# Mutating a nanobody against a KANL3/Tex30 alpha/beta hydrolase-like protein

The starting design was a 119-residue nanobody (VHH) seated against a helix and a neighboring strand of its target, a KANL3/Tex30 alpha/beta hydrolase-like domain-containing protein from Actinomycetota. All structures and binding outcomes described here were predicted by computation, and none was measured.

The target sequence, which may be one domain of the protein: MAEGLGAAGLVLVAYPLHAPGRPDKQRDEHFPAIEVPCLFVSGTRDTFGTPEELTAATASIAGPVTHVWVEGGRHELKGADEQVVAAARDWLGSLG

The starting nanobody: QVQLVESGGGLVQAGGSLRLSCGASGTSGPVYYMGWYRQASGKQRELVASITRSGNTNYADSVKGRFTISRDNAKNTVYLQMNSLKPEDTAVYYCKAAIYDRSTGTFYWGQGTQVTVSS

Predicted structure:
């Protein structure tokens, strides 16, 4: 069995789950095929997907999923660069 | 630490009913998403029903009208009422929950409970 490269993960910042106003048309059909660890970093006021919506959608991802929420953040995550970098760094450290 | 414990599975005749429960323990906060999945022998695990903290539900087409998901937020427990059971509902049923601590969260799985529907 080959090993090594299968430990890759995904960092998804402000994932656009759906267009604003279109929560019934979600971009999650490929989620069941994702088997690598995922980190989602999103704002709690992101109109492209609420925390509740993104949590429900990412439930279909086969691999481990971590959510980190930027309180008050909108889709652009204006002013949140340090929070996003810190979340990614901490998450990568948790992968060992 | 966090544990999800399913109960209520068993053997039942076609047309019968079962009620599954899944309790979350070891959590310091509310459980934001709870869902039931099932895996029949030789098949992939599939969503059966899910419910969010606000009460928004989702059902697989194959169970609509027969299964009802509900939750008790105070007990961090989700229920699946399964009516009009068919042999094709036979599977191991797993509970899945999203548990957040402040701004960080992840999903947990239970160990599963067997449901067998005989014709």
């Amino acid at each position: 069995m080959a090993e090594g490269l299968g430990a890759a993960g995904l960092v998804l910042v402000a994932y656009p789950l759906h267009a604003p106003g279109r929560p019934d048309k979600q971009r999650d059909e490929h989620f069941p095929a994702i088997e690598v660890p995922c980190l989602f970093v999103s704002g709690t006021r992101d109109t492209f997907g609420t925390p509740e919506e993104l949590t429900a959608a990412t439930a279909s991802i086969a691999g481990p999923v971590t959510h980190v929420w930027v309180e008050g953040g909108r889709h652009e995550l204006k002013g949140a660069d340090e929070q996003v970098v810190a979340a990614a760094r901490d998450w990568l450290g948790s992968l060992g | 630490q966090v544990q999800l414990v399913e109960s209520g599975g068993g053997l039942v005749q076609a047309g019968g009913s079962l009620r599954l429960s899944c309790g979350a323990s070891g959590t310091s906060g509310p459980v934001y998403y709870m869902g039931w999945y099932r895996q029949a022998s030789g098949k992939q695990r599939e969503l059966v029903a899910s419910i969010t903290r606000s009460g928004n539900t989702n059902y697989a087409d194959s169970v609509k009208g027969r299964f009802t998901i509900s939750r008790d937020n105070a007990k961090n427990t989700v229920y699946l009422q399964m009516n009009s059971l068919k042999p094709e509902d036979t599977a191991v049923y797993y509970c899945k929950a999203a548990i957040y601590d402040r701004s960080t969260g992840t999903f947990y799985w239970g160990q599963g409970t067997q449901v067998t529907v005989s014709s």

Residues are numbered sequentially along each chain, not by an antibody scheme.

Along the helix, the binder's CDR2 residues T52 and S54 hydrogen-bonded to target E52, while Y33 of CDR1 rested on target A56 and A59. Framework Y37 and CDR3 K96 formed hydrogen bonds to the backbone of target A59.

CDR3 also followed the strand. Its S103 and G105 paired backbone to backbone with target W69 and H67, respectively, and its T106 bonded to the backbone of target V65. Binder Y100 and F107 each bridged helix and strand. This design was the first baseline, meaning the best design so far, on which the next mutation was made and against which it was judged.

## A98->G

The CDR3 mutation A98->G was predicted to diminish binding greatly. Alanine had only grazed target T55, yet with glycine the nanobody had no reliable placement. So slight a contact does not explain the loss, though glycine's backbone freedom may have loosened the loop.

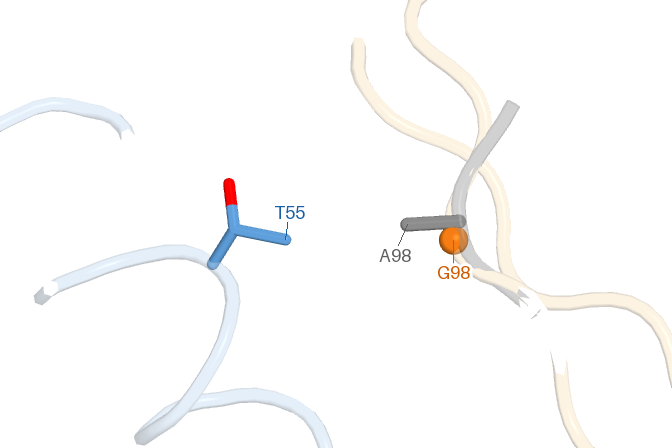
A98->G beside target T55, overlaid on the baseline pose, with the old side chain in gray, the new residue in orange and the target in blue. The close-ups each come from a single predicted structure, whose polar contacts are dashed; only those that persist from model to model count as bonds in the text.

## Y100->W

With Y100->W in CDR3, the modelled interface deteriorated sharply. Tyrosine had lain against target T55, H67 and W69 and hydrogen-bonded to T55 and H67. The tryptophan design could not be positioned with confidence. An indole is larger and lacks the hydroxyl, so it may have fitted poorly between helix and strand.

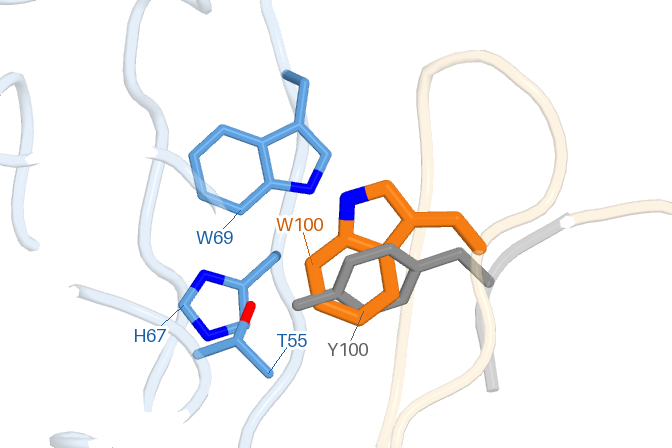
Y100->W with target T55, H67 and W69.

## A98->T

The calculation strongly disfavored A98->T. Alanine's light touch on target T55 gave way to an uncertain binding arrangement. Since both removing the methyl group and enlarging it into a branched side chain fared badly, alanine probably suited the local shape of CDR3.

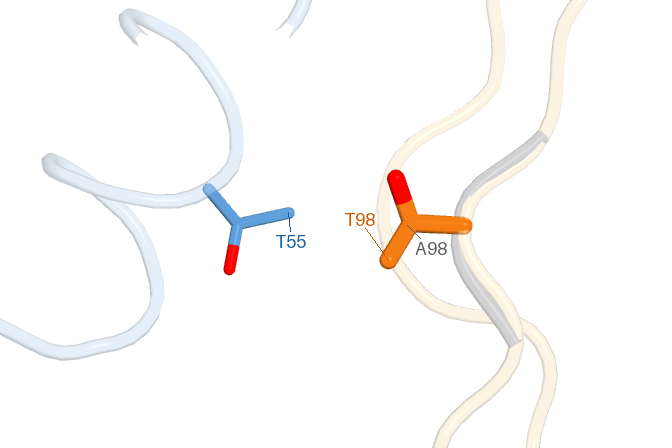
A98->T near target T55, superimposed on the baseline pose.

## S103->F

The predicted effect of S103->F in CDR3 was strongly negative. Serine had bonded through its backbone to that of target W69, and no dependable complex emerged with phenylalanine. Phenylalanine has the same backbone groups, so the difficulty presumably lay in accommodating a bulky, nonpolar ring at this point in the loop.

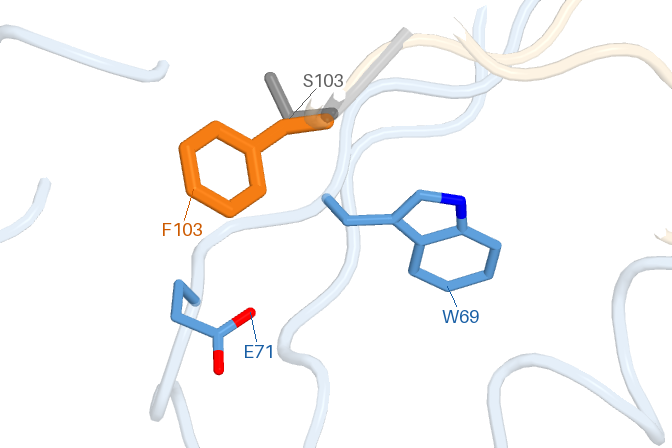
S103->F with target W69 and E71.

## Y33->R

In CDR1, Y33->R was expected to reduce affinity substantially. The tyrosine ring had covered target A56 and A59, whereas the arginine design found no convincing seat. Alanines offer a small nonpolar surface, which plausibly suits a flat ring better than a flexible, charged chain.

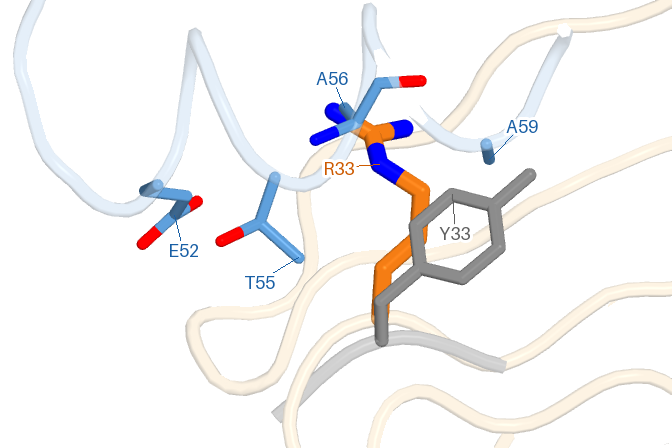
Y33->R laid onto the baseline pose, with target E52, T55, A56 and A59.

## G105->T

With G105->T in CDR3, the modelled interface improved greatly. Glycine had offered only a backbone hydrogen bond to target H67. Threonine kept that bond, nestled against target H67 and W69, and added a hydrogen bond to W69. Elsewhere, binder Y100 lost its bond to target T55, and binder F107 its packing against target H67.

The gains apparently outweighed these losses. Threonine favors extended backbones and carries both a methyl and a hydroxyl group, a useful combination beside a strand bearing aromatic rings with polar nitrogens. This design became the baseline.

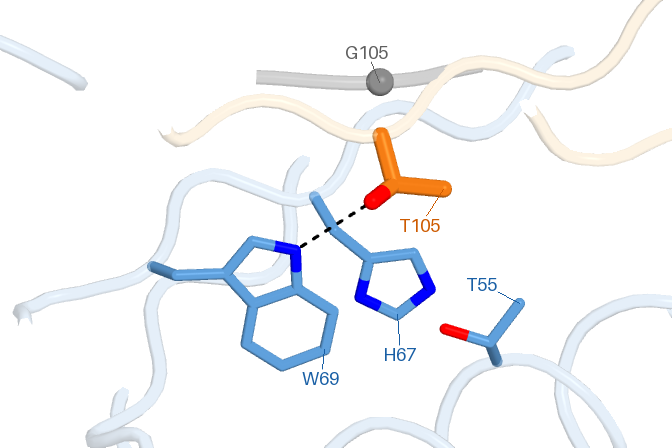
G105->T with target T55, H67 and W69.

## T105->P

At the same position, T105->P was heavily disfavored by the calculation. Threonine had supplied packing and hydrogen bonds to target H67 and W69, and proline left no trustworthy model of the complex. Proline lacks a backbone NH and restricts the chain's conformation, either of which could have disrupted pairing with the strand. T105 was retained.

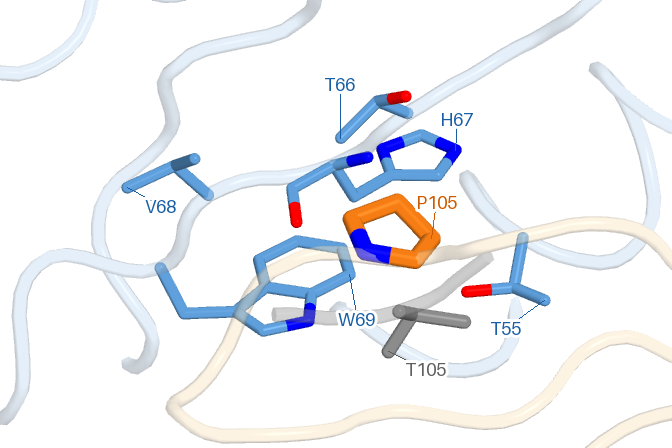
T105->P overlaid on the baseline pose, with target T55, T66, H67, V68 and W69.

## K96->H

The CDR3 mutation K96->H left predicted binding essentially unchanged. Lysine had hydrogen-bonded to the backbone of target A59, while histidine leaned against that residue without the bond. Packing seems to have compensated for the polar contact. With no clear gain, the baseline kept K96.

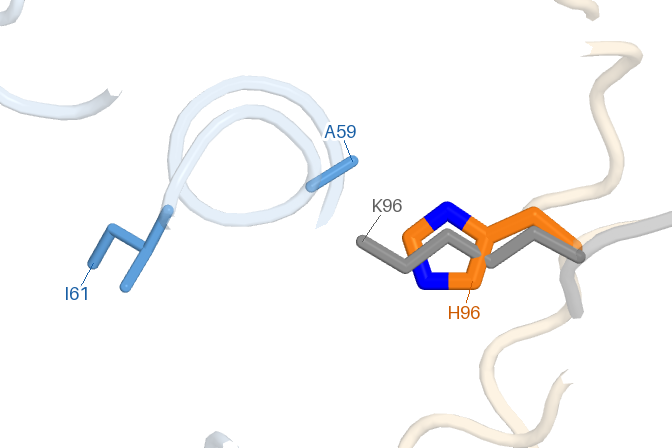
K96->H with target A59 and I61.

## F107->R

F107->R, in CDR3, was predicted to diminish binding severely. Phenylalanine had sat among target T55, T58, A59 and V65, where helix meets strand. With arginine, the nanobody's position became uncertain. This patch is rich in methyl groups and probably offered little compensation for burying a charge.

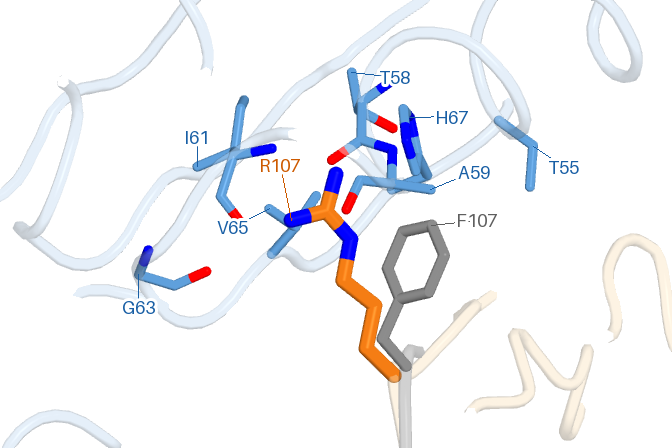
F107->R superimposed on the baseline pose, with target T55, T58, A59, I61, G63, V65 and H67.

## Y33->H

The modelled interface deteriorated markedly with Y33->H. Histidine still lay against target A56 and A59, as tyrosine had. Binder K96 gained a hydrogen bond to the backbone of target I61, while binder S54 lost a backbone hydrogen bond that it made to target E52 in the baseline. This exchange hardly accounts for so large a decline, but the smaller, more polar ring may have covered the alanines less well.

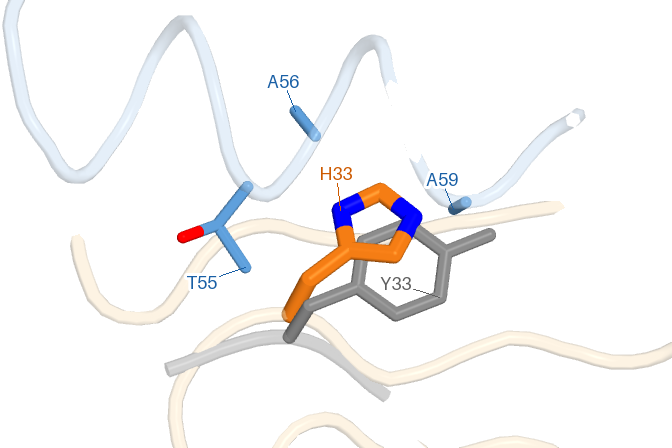
Y33->H with target T55, A56 and A59.

## F107->I

A large reduction in affinity was expected from F107->I. In place of the ring's contacts with target T55, T58, A59 and V65, there was no well-defined complex. Isoleucine is nonpolar, so hydrophobicity alone was apparently insufficient. Together with the arginine result, this suggested a need for phenylalanine's reach and flat shape.

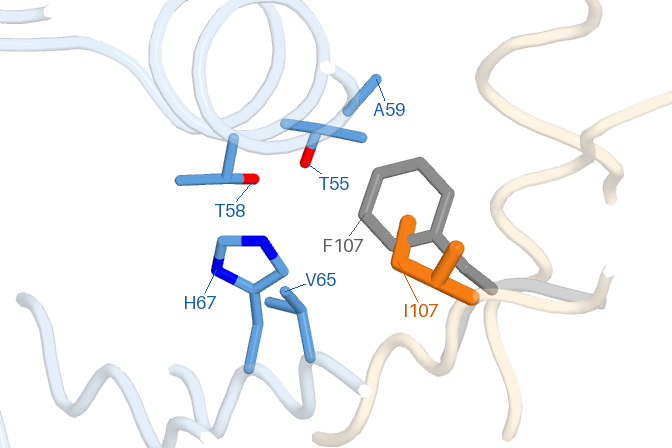
F107->I with target T55, T58, A59, V65 and H67.

## Y33->L

Y33->L had a strongly negative predicted effect. Leucine contacted target T55 and A56, whereas tyrosine had spanned A56 and A59. An aliphatic side chain could therefore reach the helix, but its shifted footprint seems to have been a poor substitute for the broad ring.

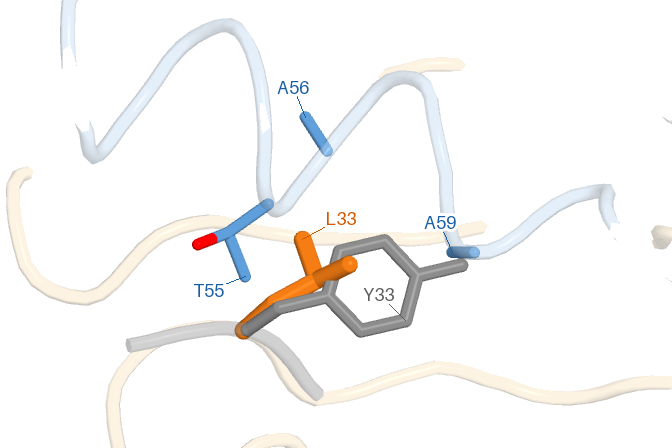
Y33->L with target T55, A56 and A59.

## Y33->T

The calculation disfavored Y33->T by a wide margin. Threonine was probably too short to reproduce tyrosine's coverage of target A56 and A59, and the design could not be placed reliably. Charged, smaller aromatic, aliphatic and small polar replacements had all fared badly, pointing to the value of tyrosine's size and shape.

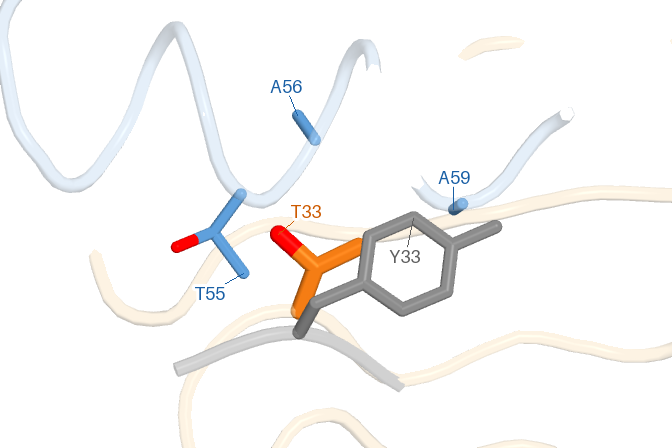
Y33->T laid onto the baseline pose, with target T55, A56 and A59.

## Y32->R

The CDR1 mutation Y32->R was predicted to diminish binding. Tyrosine had merely brushed target T55, and arginine made no persistent contact with the target. Binder S54 also lost its backbone hydrogen bond to target E52, suggesting that the long, charged side chain acted indirectly, by altering how the loops sat.

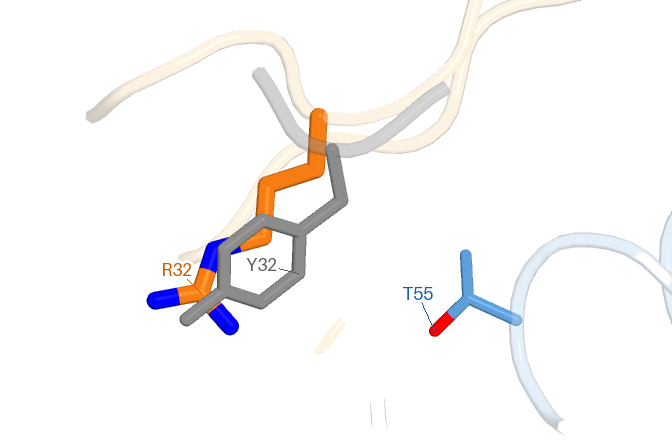
Y32->R with target T55.

## T52->N

In CDR2, T52->N caused the modelled interface to deteriorate greatly. Threonine had both hydrogen-bonded to target E52 and pressed against it, and asparagine kept only the bond. Glutamate has a nonpolar stem below its charged tip, and losing close contact with that stem may have been the cost.

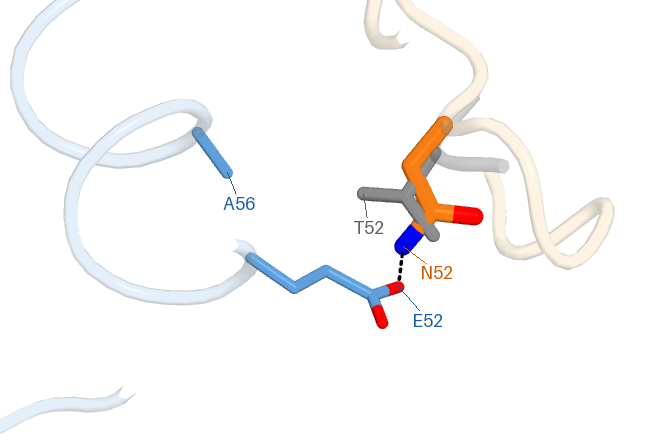
Binder T52->N with target E52 and A56.

## T52->L

The predicted effect of T52->L was roughly neutral. Leucine gave up threonine's hydrogen bond to target E52, but stayed in contact with it and also reached target A56. Elsewhere, binder Y33 lost contact with target A56, binder S54 its backbone bond to target E52, and binder T105 its packing against target H67.

Read alongside the asparagine result, this suggested that packing mattered more than hydrogen bonding at binder position 52. The baseline kept threonine.

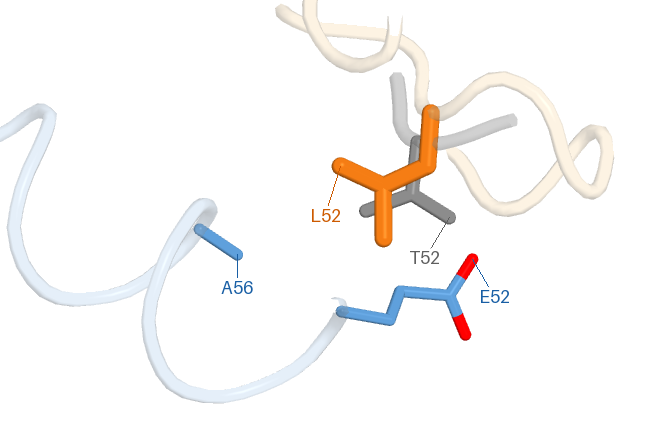
Binder T52->L with target E52 and A56.

## Y32->T

The CDR1 mutation Y32->T was expected to enhance affinity. Like tyrosine, threonine only skimmed target T55. The differences appeared in CDR3, where binder Y100 and S103 each gained a hydrogen bond to target E71.

The mutated residue's own contacts do not explain the gain. A compact side chain may have let CDR3 settle in a way that the larger tyrosine and arginine did not. This design, which also carried G105->T, became the baseline.

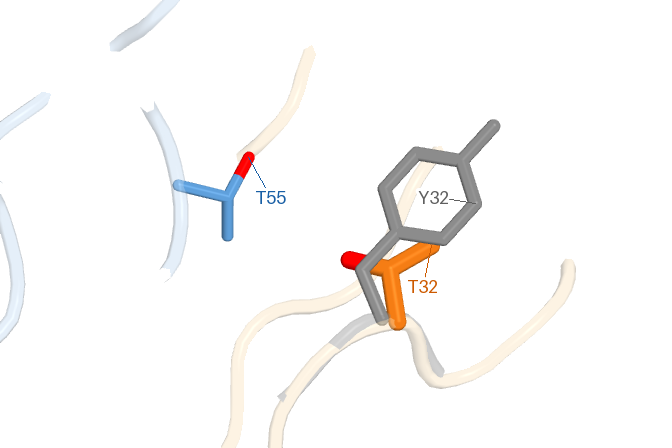
Y32->T with target T55.

## K96->Y

K96->Y was strongly disfavored by the calculation. Lysine had bonded to the backbone of target A59, and the tyrosine design yielded no credible docking arrangement. Because histidine had been tolerated on the previous baseline, loss of that bond was unlikely to be the whole cause. The larger, rigid tyrosine may have crowded the site.

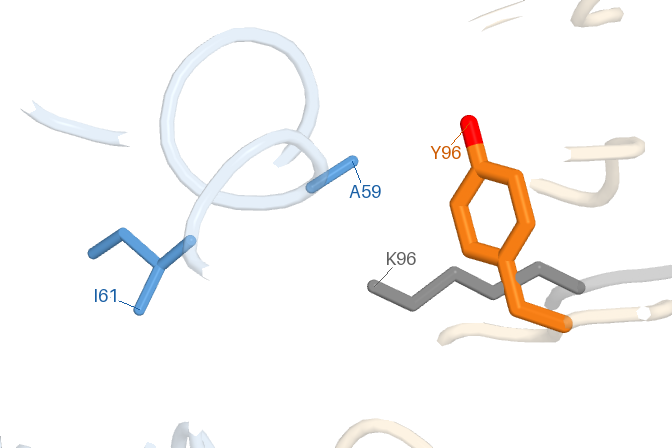
K96->Y with target A59 and I61.

## Y32->T + G105->T

The best design overall carried Y32->T + G105->T. Its modelled interface was greatly improved over that of the starting design and was predicted with confidence.

Its sequence: QVQLVESGGGLVQAGGSLRLSCGASGTSGPVTYMGWYRQASGKQRELVASITRSGNTNYADSVKGRFTISRDNAKNTVYLQMNSLKPEDTAVYYCKAAIYDRSTTTFYWGQGTQVTVSS

The nanobody still lay across the helix and strand, and CDR3 now also engaged the target's loop residue E71. Binder Y100 rested on target W69 and bonded to E71, no longer showing its original contacts with target T55 and H67.

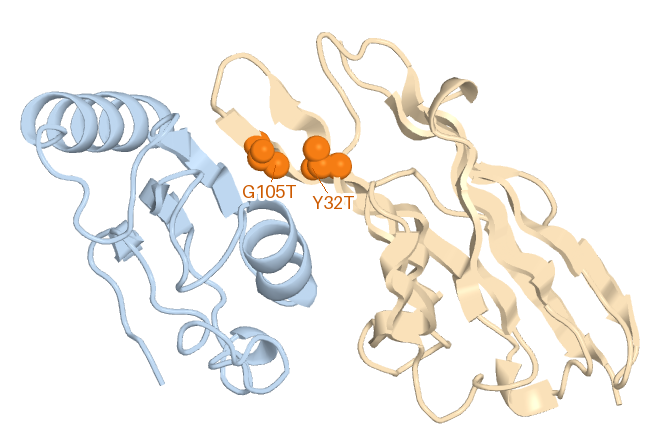
The whole final complex, with the target in pale blue, the binder in pale orange and the side chains that differ from the start as orange spheres.

## What this target wants from a binder

Along the target strand, the predictions favor a CDR3 that pairs through its backbone with H67 and W69. Threonine at binder position 105 gave the largest predicted gain, adding packing and a hydrogen bond while preserving that pairing. Tyrosine at binder position 100 and a small, polar serine at 103 complete this edge by bonding to target E71, apparently helped indirectly by a compact threonine at binder position 32.

On the helix side, the predictions favor aromatic rings over the nonpolar patches: binder Y33 on target A56 and A59, and binder F107 among target T55, T58, A59 and V65. Binder position 52 appears to need a side chain that fits closely against target E52, as threonine and leucine did, with binder S54 hydrogen-bonding alongside. Binder Y37 and K96 hold the backbone of target A59, and histidine was a comparable option at 96. Binder Y37 and S54 were never varied, so their preferences are unknown.

The predictions argue against replacing the binder's Y33, F107 or A98, even though the alanine scarcely meets the target. They also disfavor proline at 105, bulkier rings at 96, 100 and 103, asparagine at 52 and arginine at 32.